User: Which surface of the target does this binder cover? The target is an HK97 gp10 family phage protein from Sphingomonadaceae.

Target sequence: MARIRGAKEHAARLRRLTSPEAANVLTQALFTVGQNVQTDAQTSITTGAVSGNSHKPSAPGTPPNNDSGTLANNIETIIAGPLHVQVTSNAPYAAIQEFGGTINHPGGTAYFIGDGGLAVFVPDSSILSTYLPRTKPHTITLPERPYMRPAVAKNRKPGIELVRKAVNKLLSGTK

Starting binder, a 63-residue minibinder: QEERDRQAGQDDLMRAIALVIGFDDAEATEEVREANREASRAGDPLARFLAFVRRLRRYLEAQ

Modelled complex:
Amino acid sequence: MARIRGAKEHAARLRRLTSPEAANVLTQALFTVGQNVQTDAQTSITTGAVSGNSHKPSAPGTPPNNDSGTLANNIETIIAGPLHVQVTSNAPYAAIQEFGGTINHPGGTAYFIGDGGLAVFVPDSSILSTYLPRTKPHTITLPERPYMRPAVAKNRKPGIELVRKAVNKLLSGTK
Amino acid sequence: QEERDRQAGQDDLMRAIALVIGFDDAEATEEVREANREASRAGDPLARFLAFVRRLRRYLEAQ
């Protein structure tokens, strides 16, 4: 059985962690970890880790791409209580971006068949769209584009270090 | 998914405490896991933390 070095000394010092002041210090350390997760998630969205490709062509009946600024702007870190910090993503399509999924598209995009048998899509602002057939309702399957899970994973070890430093500081403070 | 992220943060806090006090082997890690499991019966994060610290203090005092 491996030894716990300085076990009785550590037991005596652990009492310092039970004060309200210690809880506040540790809550702030957790908040800093949460802010780092938030920052990395926002950065991954804006640098293309989620696929910031706003040029992604809409195949017939695919949904329009969500504004990546909206997704990033709706990530926030909150203190929900003592020792309770949450990083939330509140944008309307947050879950489908993170995990992928299937969307029902109502159709209605005007098109004609060009040379080579390929569809050519026409915006509704064109007078030509009035004279053209339109796509039918269909489903769209989107790949996952994770931003939260990688940010959490990246910050696990640095987060443990931040909390360890806060704990060590508390244990080394005045009695 | 936010729920799972919150739980991971609590486990990381308890792991950080274990690292500071030198729990760095398999038997010590099992004692930390047992303390965390017992503390998880508390309903809120502060109560879980206090239960964990008290359990760990009892274990160390018995060494």
């Amino acid at each position: 059985m491996a030894r716990i070095r300085g076990a009785k000394e550590h037991a005596a010092r652990l009492r310092r962690l039970t004060s309200p002041e210690a809880a506040n210090v540790l809550t702030q350390a957790l908040f800093t970890v949460g802010q780092n997760v938030q920052t990395d998630a926002q950065t991954s969205i804006t640098t293309g880790a989620v696929s910031g490709n706003s040029h992604k062509p809409s195949a017939p009946g695919t949904p329009p791409n969500n504004d990546s600024g909206t997704l990033a702007n709706n990530i926030e870190t909150i203190i929900a209580g003592p020792l309770h910090v949450q990083v939330t993503s509140n944008a309307p399509y947050a879950a489908i971006q993170e995990f992928g999924g299937t969307i029902n598209h109502p159709g209605g995009t005007a098109y004609f068949i060009g040379d080579g048998g390929l569809a050519v899509f026409v915006p509704d602002s064109s007078i030509l769209s009035t004279y053209l057939p339109r796509t039918k309702p269909h489903t769209i399957t989107l790949p996952e584009r994770p931003y939260m899970r990688p940010a959490v994973a990246k910050n696990r070890k640095p987060g443990i270090e931040l909390v360890r430093k806060a704990v060590n500081k508390l244990l080394s403070g005045t009695k | 998914q936010e729920e799972r992220d919150r739980q991971a943060g609590q486990d990381d806090l308890m792991r950080a405490i274990a690292l500071v006090i030198g729990f760095d082997d398999a038997e010590a890690t099992e004692e930390v896991r047992e303390a965390n499991r017992e503390a998880s019966r508390a309903g809120d994060p502060l109560a879980r933390f206090l239960a964990f610290v008290r359990r760990l203090r009892r274990y160390l005092e018995a060494q």

Reply: It covers a largely nonpolar surface formed by the target's helical residues L14, L17, L26, V163 and V167 and loop residue L83, bordered by R15, R156 and R164. The binder meets it mainly with its first and third helices. All structures and binding effects here are computed, not measured, and may be mistaken.

User: Binder I21, in the first helix, rests against target H10 and L14. What does I to V at position 21 do?

Reply: Predicted binding is unchanged. Valine reaches the same residues, so the extra carbon seems dispensable here. The starting design remains the parent, the best design so far, on which each variant is built.

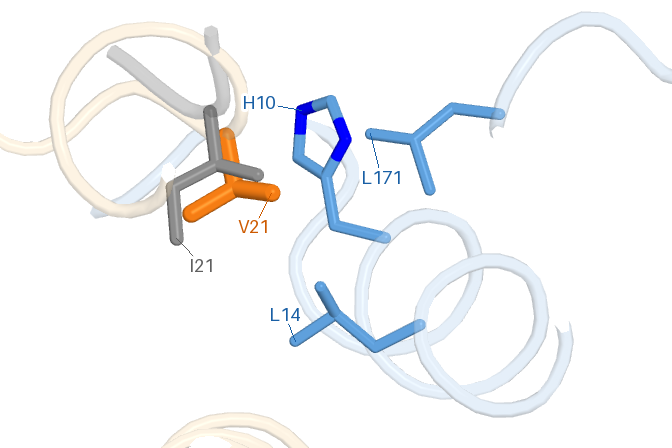
I to V at position 21 near target H10, L14 and L171, with the old side chain gray, the new one orange and target residues blue. The close-ups each come from a single predicted structure, whose polar contacts are dashed; a bond that most other predictions lack is treated as absent in the text.

User: Next come D to G at position 5, I to D at 21 and V to I at 53. D5 grazes target M148 and V152, while V53, in the third helix, meets target L14 and L17.

Reply: The calculation strongly disfavors this variant and finds no reliable pose. Aspartate puts charge against a leucine, glycine can weaken a helix, and isoleucine may crowd its site, but their effects cannot be separated.

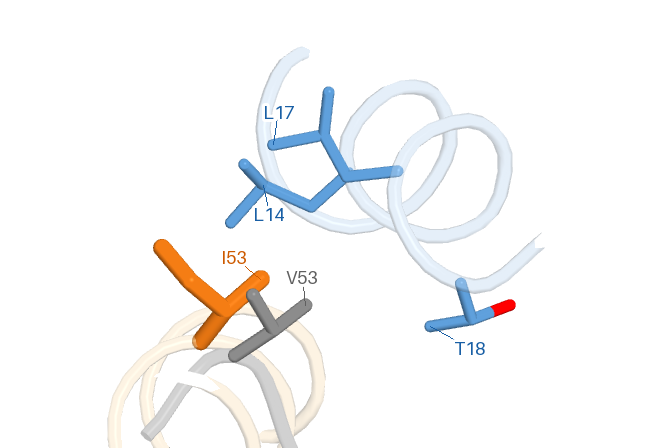
V to I at position 53, overlaid on the parent's pose, with target L14, L17 and T18.

User: What about D to N at position 24, L to M at 46 and E to Y at 61? Loop residue D24 has no lasting target contact; in the third helix, L46 touches target P82 and E61 touches target A11.

Reply: Predicted binding is greatly reduced, with no dependable placement. Tyrosine might be too bulky beside A11, or methionine might fit P82 poorly, though no single mutation can be blamed.

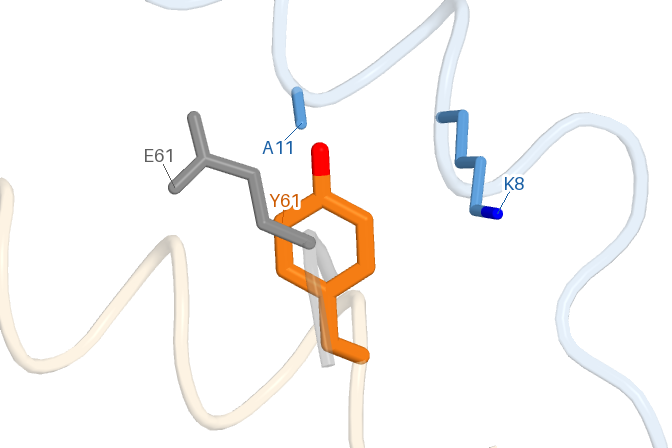
E to Y at position 61, overlaid on the parent's pose, with target K8 and A11.

User: Binder E2 lies against T88 in a target strand. How does E to T at position 2 fare?

Reply: It is predicted to be harmless, without displacing the parent. Threonine still touches T88, which suggests that this contact needs no charge.

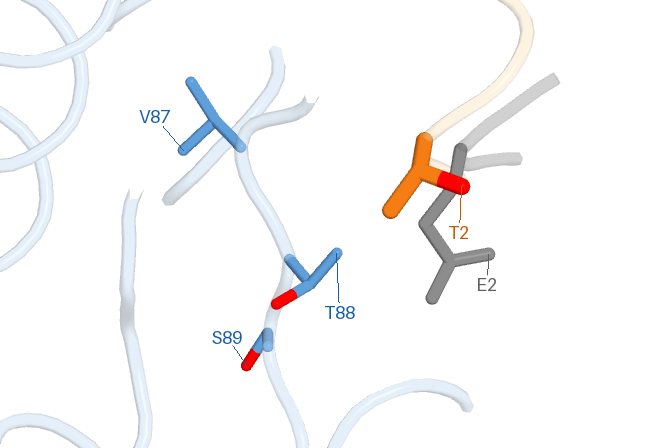
E to T at position 2, with target V87, T88 and S89.

User: And R to I at position 6, where the arginine leans on target H84?

Reply: The calculation has no real preference. Isoleucine keeps H84 and also reaches target Q86, yet the added contact brings no evident benefit.

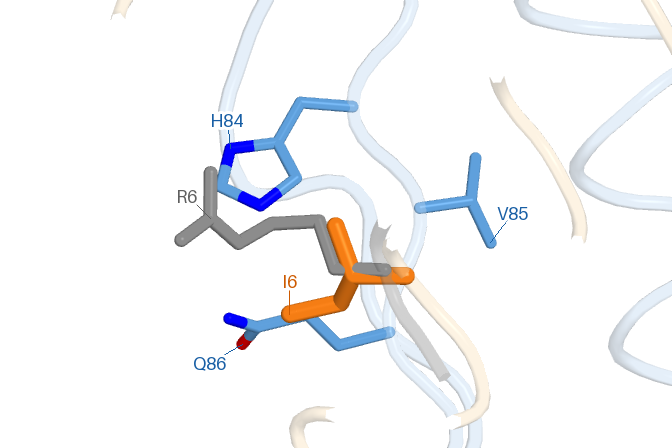
R to I at position 6, with target H84, V85 and Q86.

User: Binder I17 sits against target L17 and V167. What happens with I to W at position 17?

Reply: The variant performs about like the parent in silico, although the binder shifts. Tryptophan contacts target V163 instead. Binder V20 also reaches V163, and binder I21 gains target L17 and a backbone hydrogen bond to H10. Meanwhile binder D12 loses target I160 and its salt bridge to R156, and binder L13 leaves target L26. The gains and losses may roughly cancel.

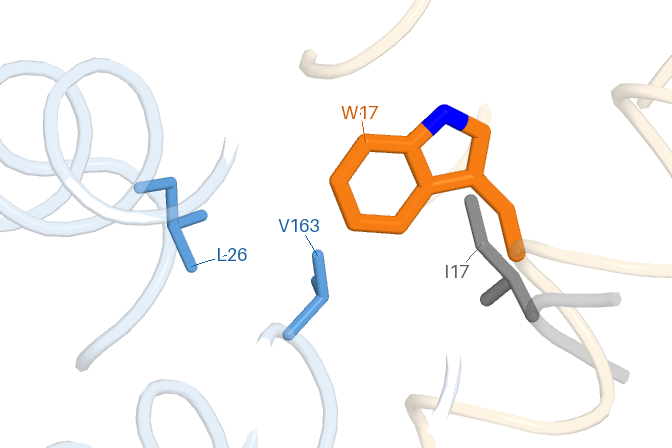
I to W at position 17, with the old binder overlaid on the new pose, near target L26 and V163.

User: Binder R57, in the third helix, hydrogen-bonds to the backbone of target A11 and lies along L14 and R15. What of R to I at position 57?

Reply: Predicted binding holds steady. Isoleucine keeps L14 and R15 but cannot make the hydrogen bond. Binder E61 forms a salt bridge with R15, perhaps compensating.

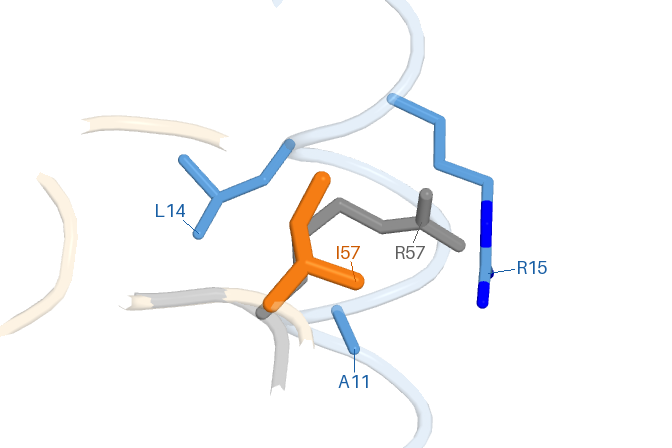
R to I at position 57, with target A11, L14 and R15.

User: Binder D25, in the second helix, makes no consistent target contact. Does D to A at position 25 matter?

Reply: The mutation is predicted to be harmless. Alanine also stays clear of the target, though the pose moves and binder L60 loses target I4. The parent stays as it is.

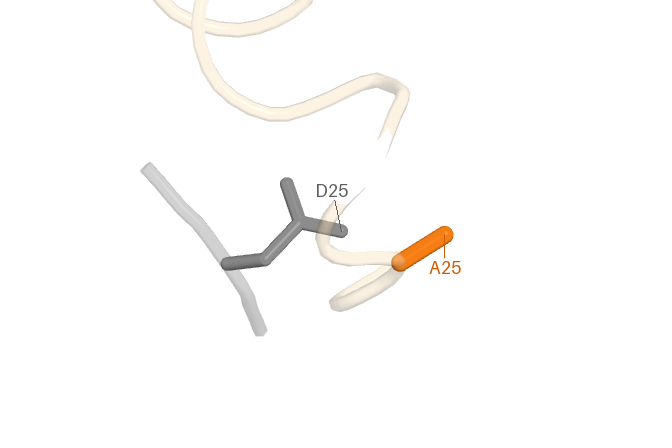
D to A at position 25, with the old binder overlaid on the new pose and no target residue close enough to draw.

User: Binder P45, early in the third helix, nestles against target L83 and H84. What about P to L at position 45?

Reply: This variant underperforms severely in silico and yields no trustworthy pose. Proline's compact ring may both fit this spot and help start the helix, whereas leucine needs more room.

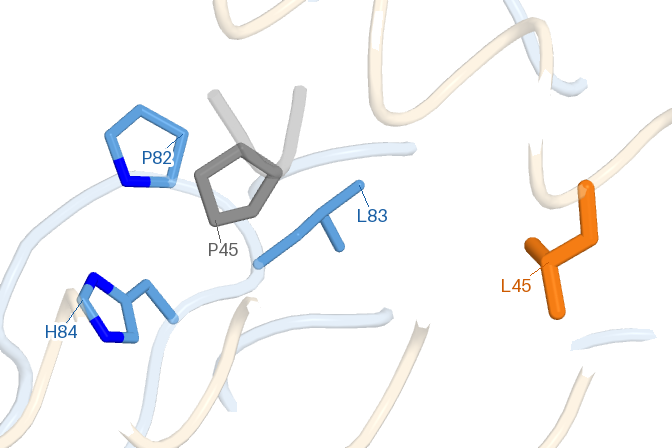
P to L at position 45, overlaid on the parent's pose, with target P82, L83 and H84.

User: Binder L50 touches target T18. How does L to M at position 50 compare?

Reply: It is predicted to be harmful. Methionine still meets T18, but binder P45 loses target L83. The longer, more flexible side chain may seat the third helix less well.

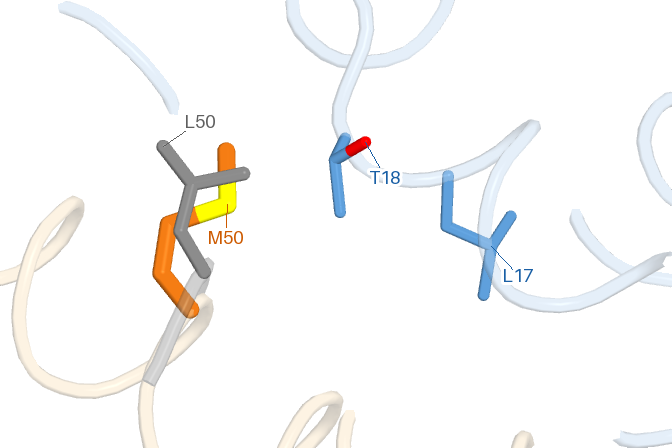
L to M at position 50, with target L17 and T18.

User: Now take A to V at position 16, T to D at 29 and A to V at 39. Binder A16 faces target V163 and R164; T29 in the second helix and A39 in a loop have no stable target contacts.

Reply: Predicted binding is improved, and this variant becomes the parent. V16 touches target R164 and V167, while D29 and V39 stay off the target. Binder V20 loses target V167 and N168, and binder V53 loses target L17. Valine may fill the space along the target helix better, but the gain belongs to the three mutations together.

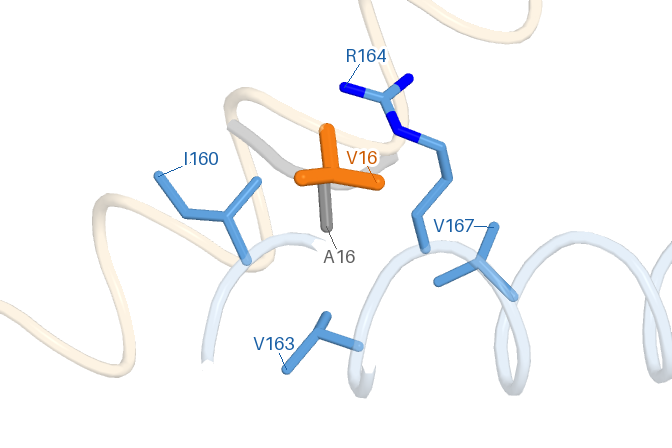
A to V at position 16, with target I160, V163, R164 and V167.

User: On this parent, binder I21 still contacts target H10 and L14. What does I to V at position 21 do here?

Reply: Here it is favored by the calculation and carried forward. Valine keeps both partners, and contacts are gained between binder D12 and target R156, binder L56 and target L14, and binder Y59 and target I4. Since the same mutation is neutral in the starting design, the smaller side chain may help the helices settle only alongside the preceding changes.

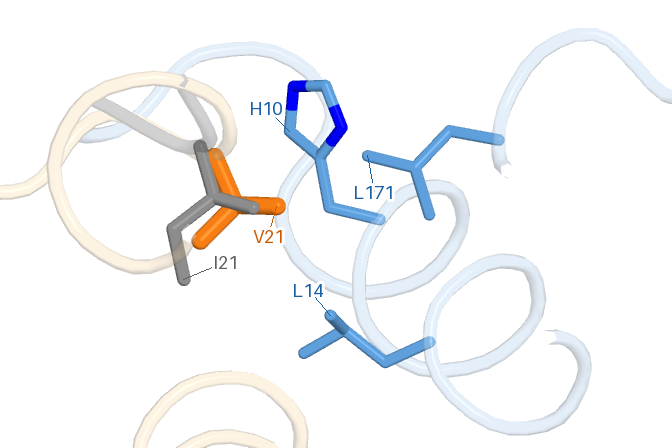
I to V at position 21 in the updated parent, with target H10, L14 and L171.

User: Binder L13 reaches target L26 and V163. What follows from L to V at position 13?

Reply: Predicted binding is sharply reduced, and no convincing pose emerges. Valine is probably too short to span this nonpolar patch, and it is also less suited to a helix.

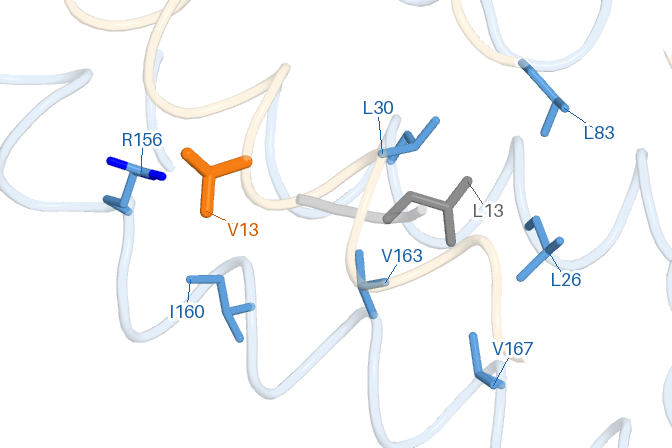
L to V at position 13, overlaid on the parent's pose, with target L26, L30, L83, R156, I160, V163 and V167.

User: Binder D12 touches target I160 and forms a salt bridge with R156. What about D to R at position 12?

Reply: That is predicted to be very harmful, leaving the binder without a reliable placement. The likely cause is that attraction to R156 turns into repulsion between bulky, positive side chains.

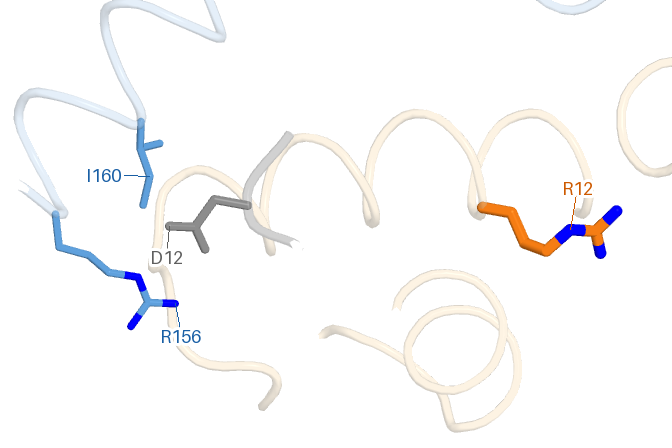
D to R at position 12, overlaid on the parent's pose, with target R156 and I160.

User: Binder R57 still bonds to the target's A11 backbone and touches L14 and R15, close to the latter's positive charge. How about R to Q at position 57?

Reply: Predicted binding is essentially unchanged, so arginine stays. Glutamine keeps the hydrogen bond and L14 but leaves R15, and binder L56 loses L14. Relief from repulsion may offset the lost packing.

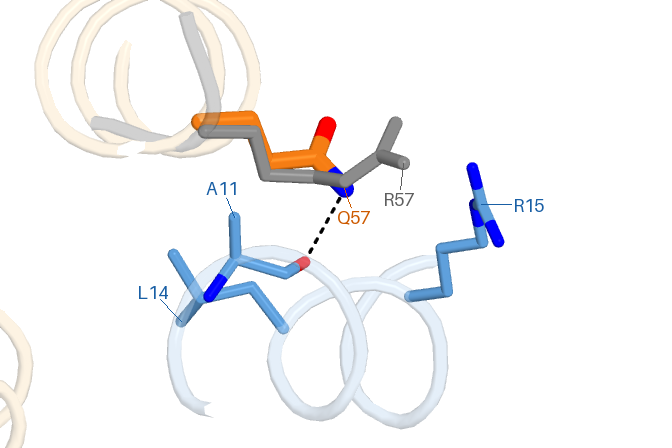
R to Q at position 57, with target A11, L14 and R15.

User: Consider R to E at position 57, Y to I at 59 and Q to S at 63. R57 has those same contacts, Y59 touches target I4, and the terminal Q63 touches target A7.

Reply: The combination underperforms in silico. E57 merely touches A11, without the hydrogen bond or a salt bridge to R15. I59 has no persistent contact, S63 only brushes target A2, A7 and K8, and binder L56 loses L14. Thinner packing overall is a plausible cause, but no mutation is isolated.

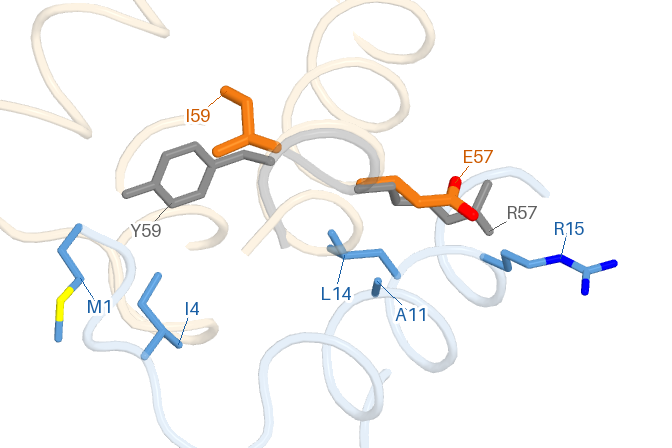
R to E at position 57 and Y to I at 59, with target M1, I4, A11, L14 and R15.

User: Binder E38, in the second helix, has no regular target contact. What does E to R at position 38 do?

Reply: It is predicted to be helpful and joins the parent. Arginine makes no lasting target contact either, and binder L56 and Y59 lose their packing against target L14 and I4, respectively. The contacts do not explain the gain.

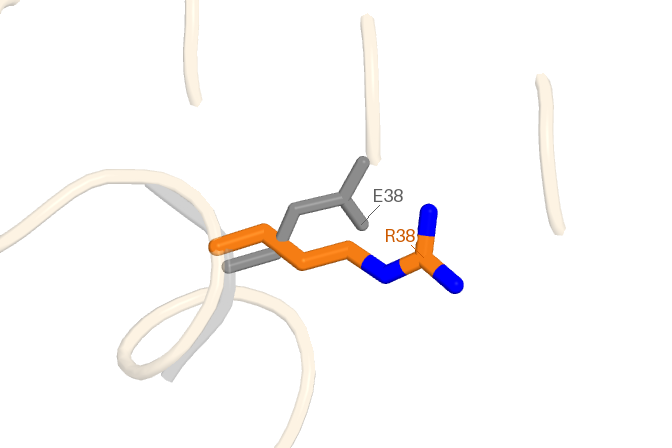
E to R at position 38, with no target residue close enough to draw.

User: Which design is best overall, and what does this target want?

Reply: The best is that last variant, carrying V16, V21, D29, R38 and V39. It far outperforms the start in silico, with a confidently modelled interface.

Final binder: QEERDRQAGQDDLMRVIALVVGFDDAEADEEVREANRRVSRAGDPLARFLAFVRRLRRYLEAQ

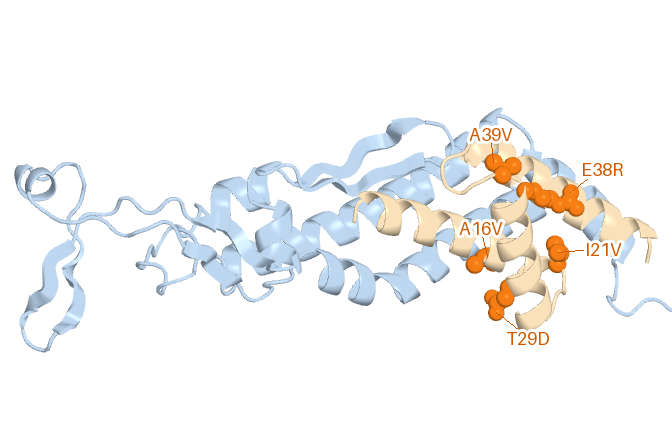
The whole final complex, with the target pale blue, the binder pale orange and side chains that differ from the start as orange spheres.

The predictions favor a nonpolar face on the binder's first helix: leucine at 13 against target L26 and V163, and valine at 21 against H10 and L14. Valine at 16, beside target V163 and V167, is supported only together with D29 and V39. They favor aspartate at 12, opposite target R156.

On the third helix, they favor compact proline at 45 against target L83 and H84, and leucine at 50 against T18. Binder F49 and L60 add nonpolar contacts, though neither is varied. Positions 2, 6, 17, 25 and 57 tolerate some substitution, and arginine is preferred to glutamate at 38, away from the interface. The changes to avoid, by these predictions, are arginine at 12, a shorter side chain such as valine at 13, leucine at 45 and methionine at 50.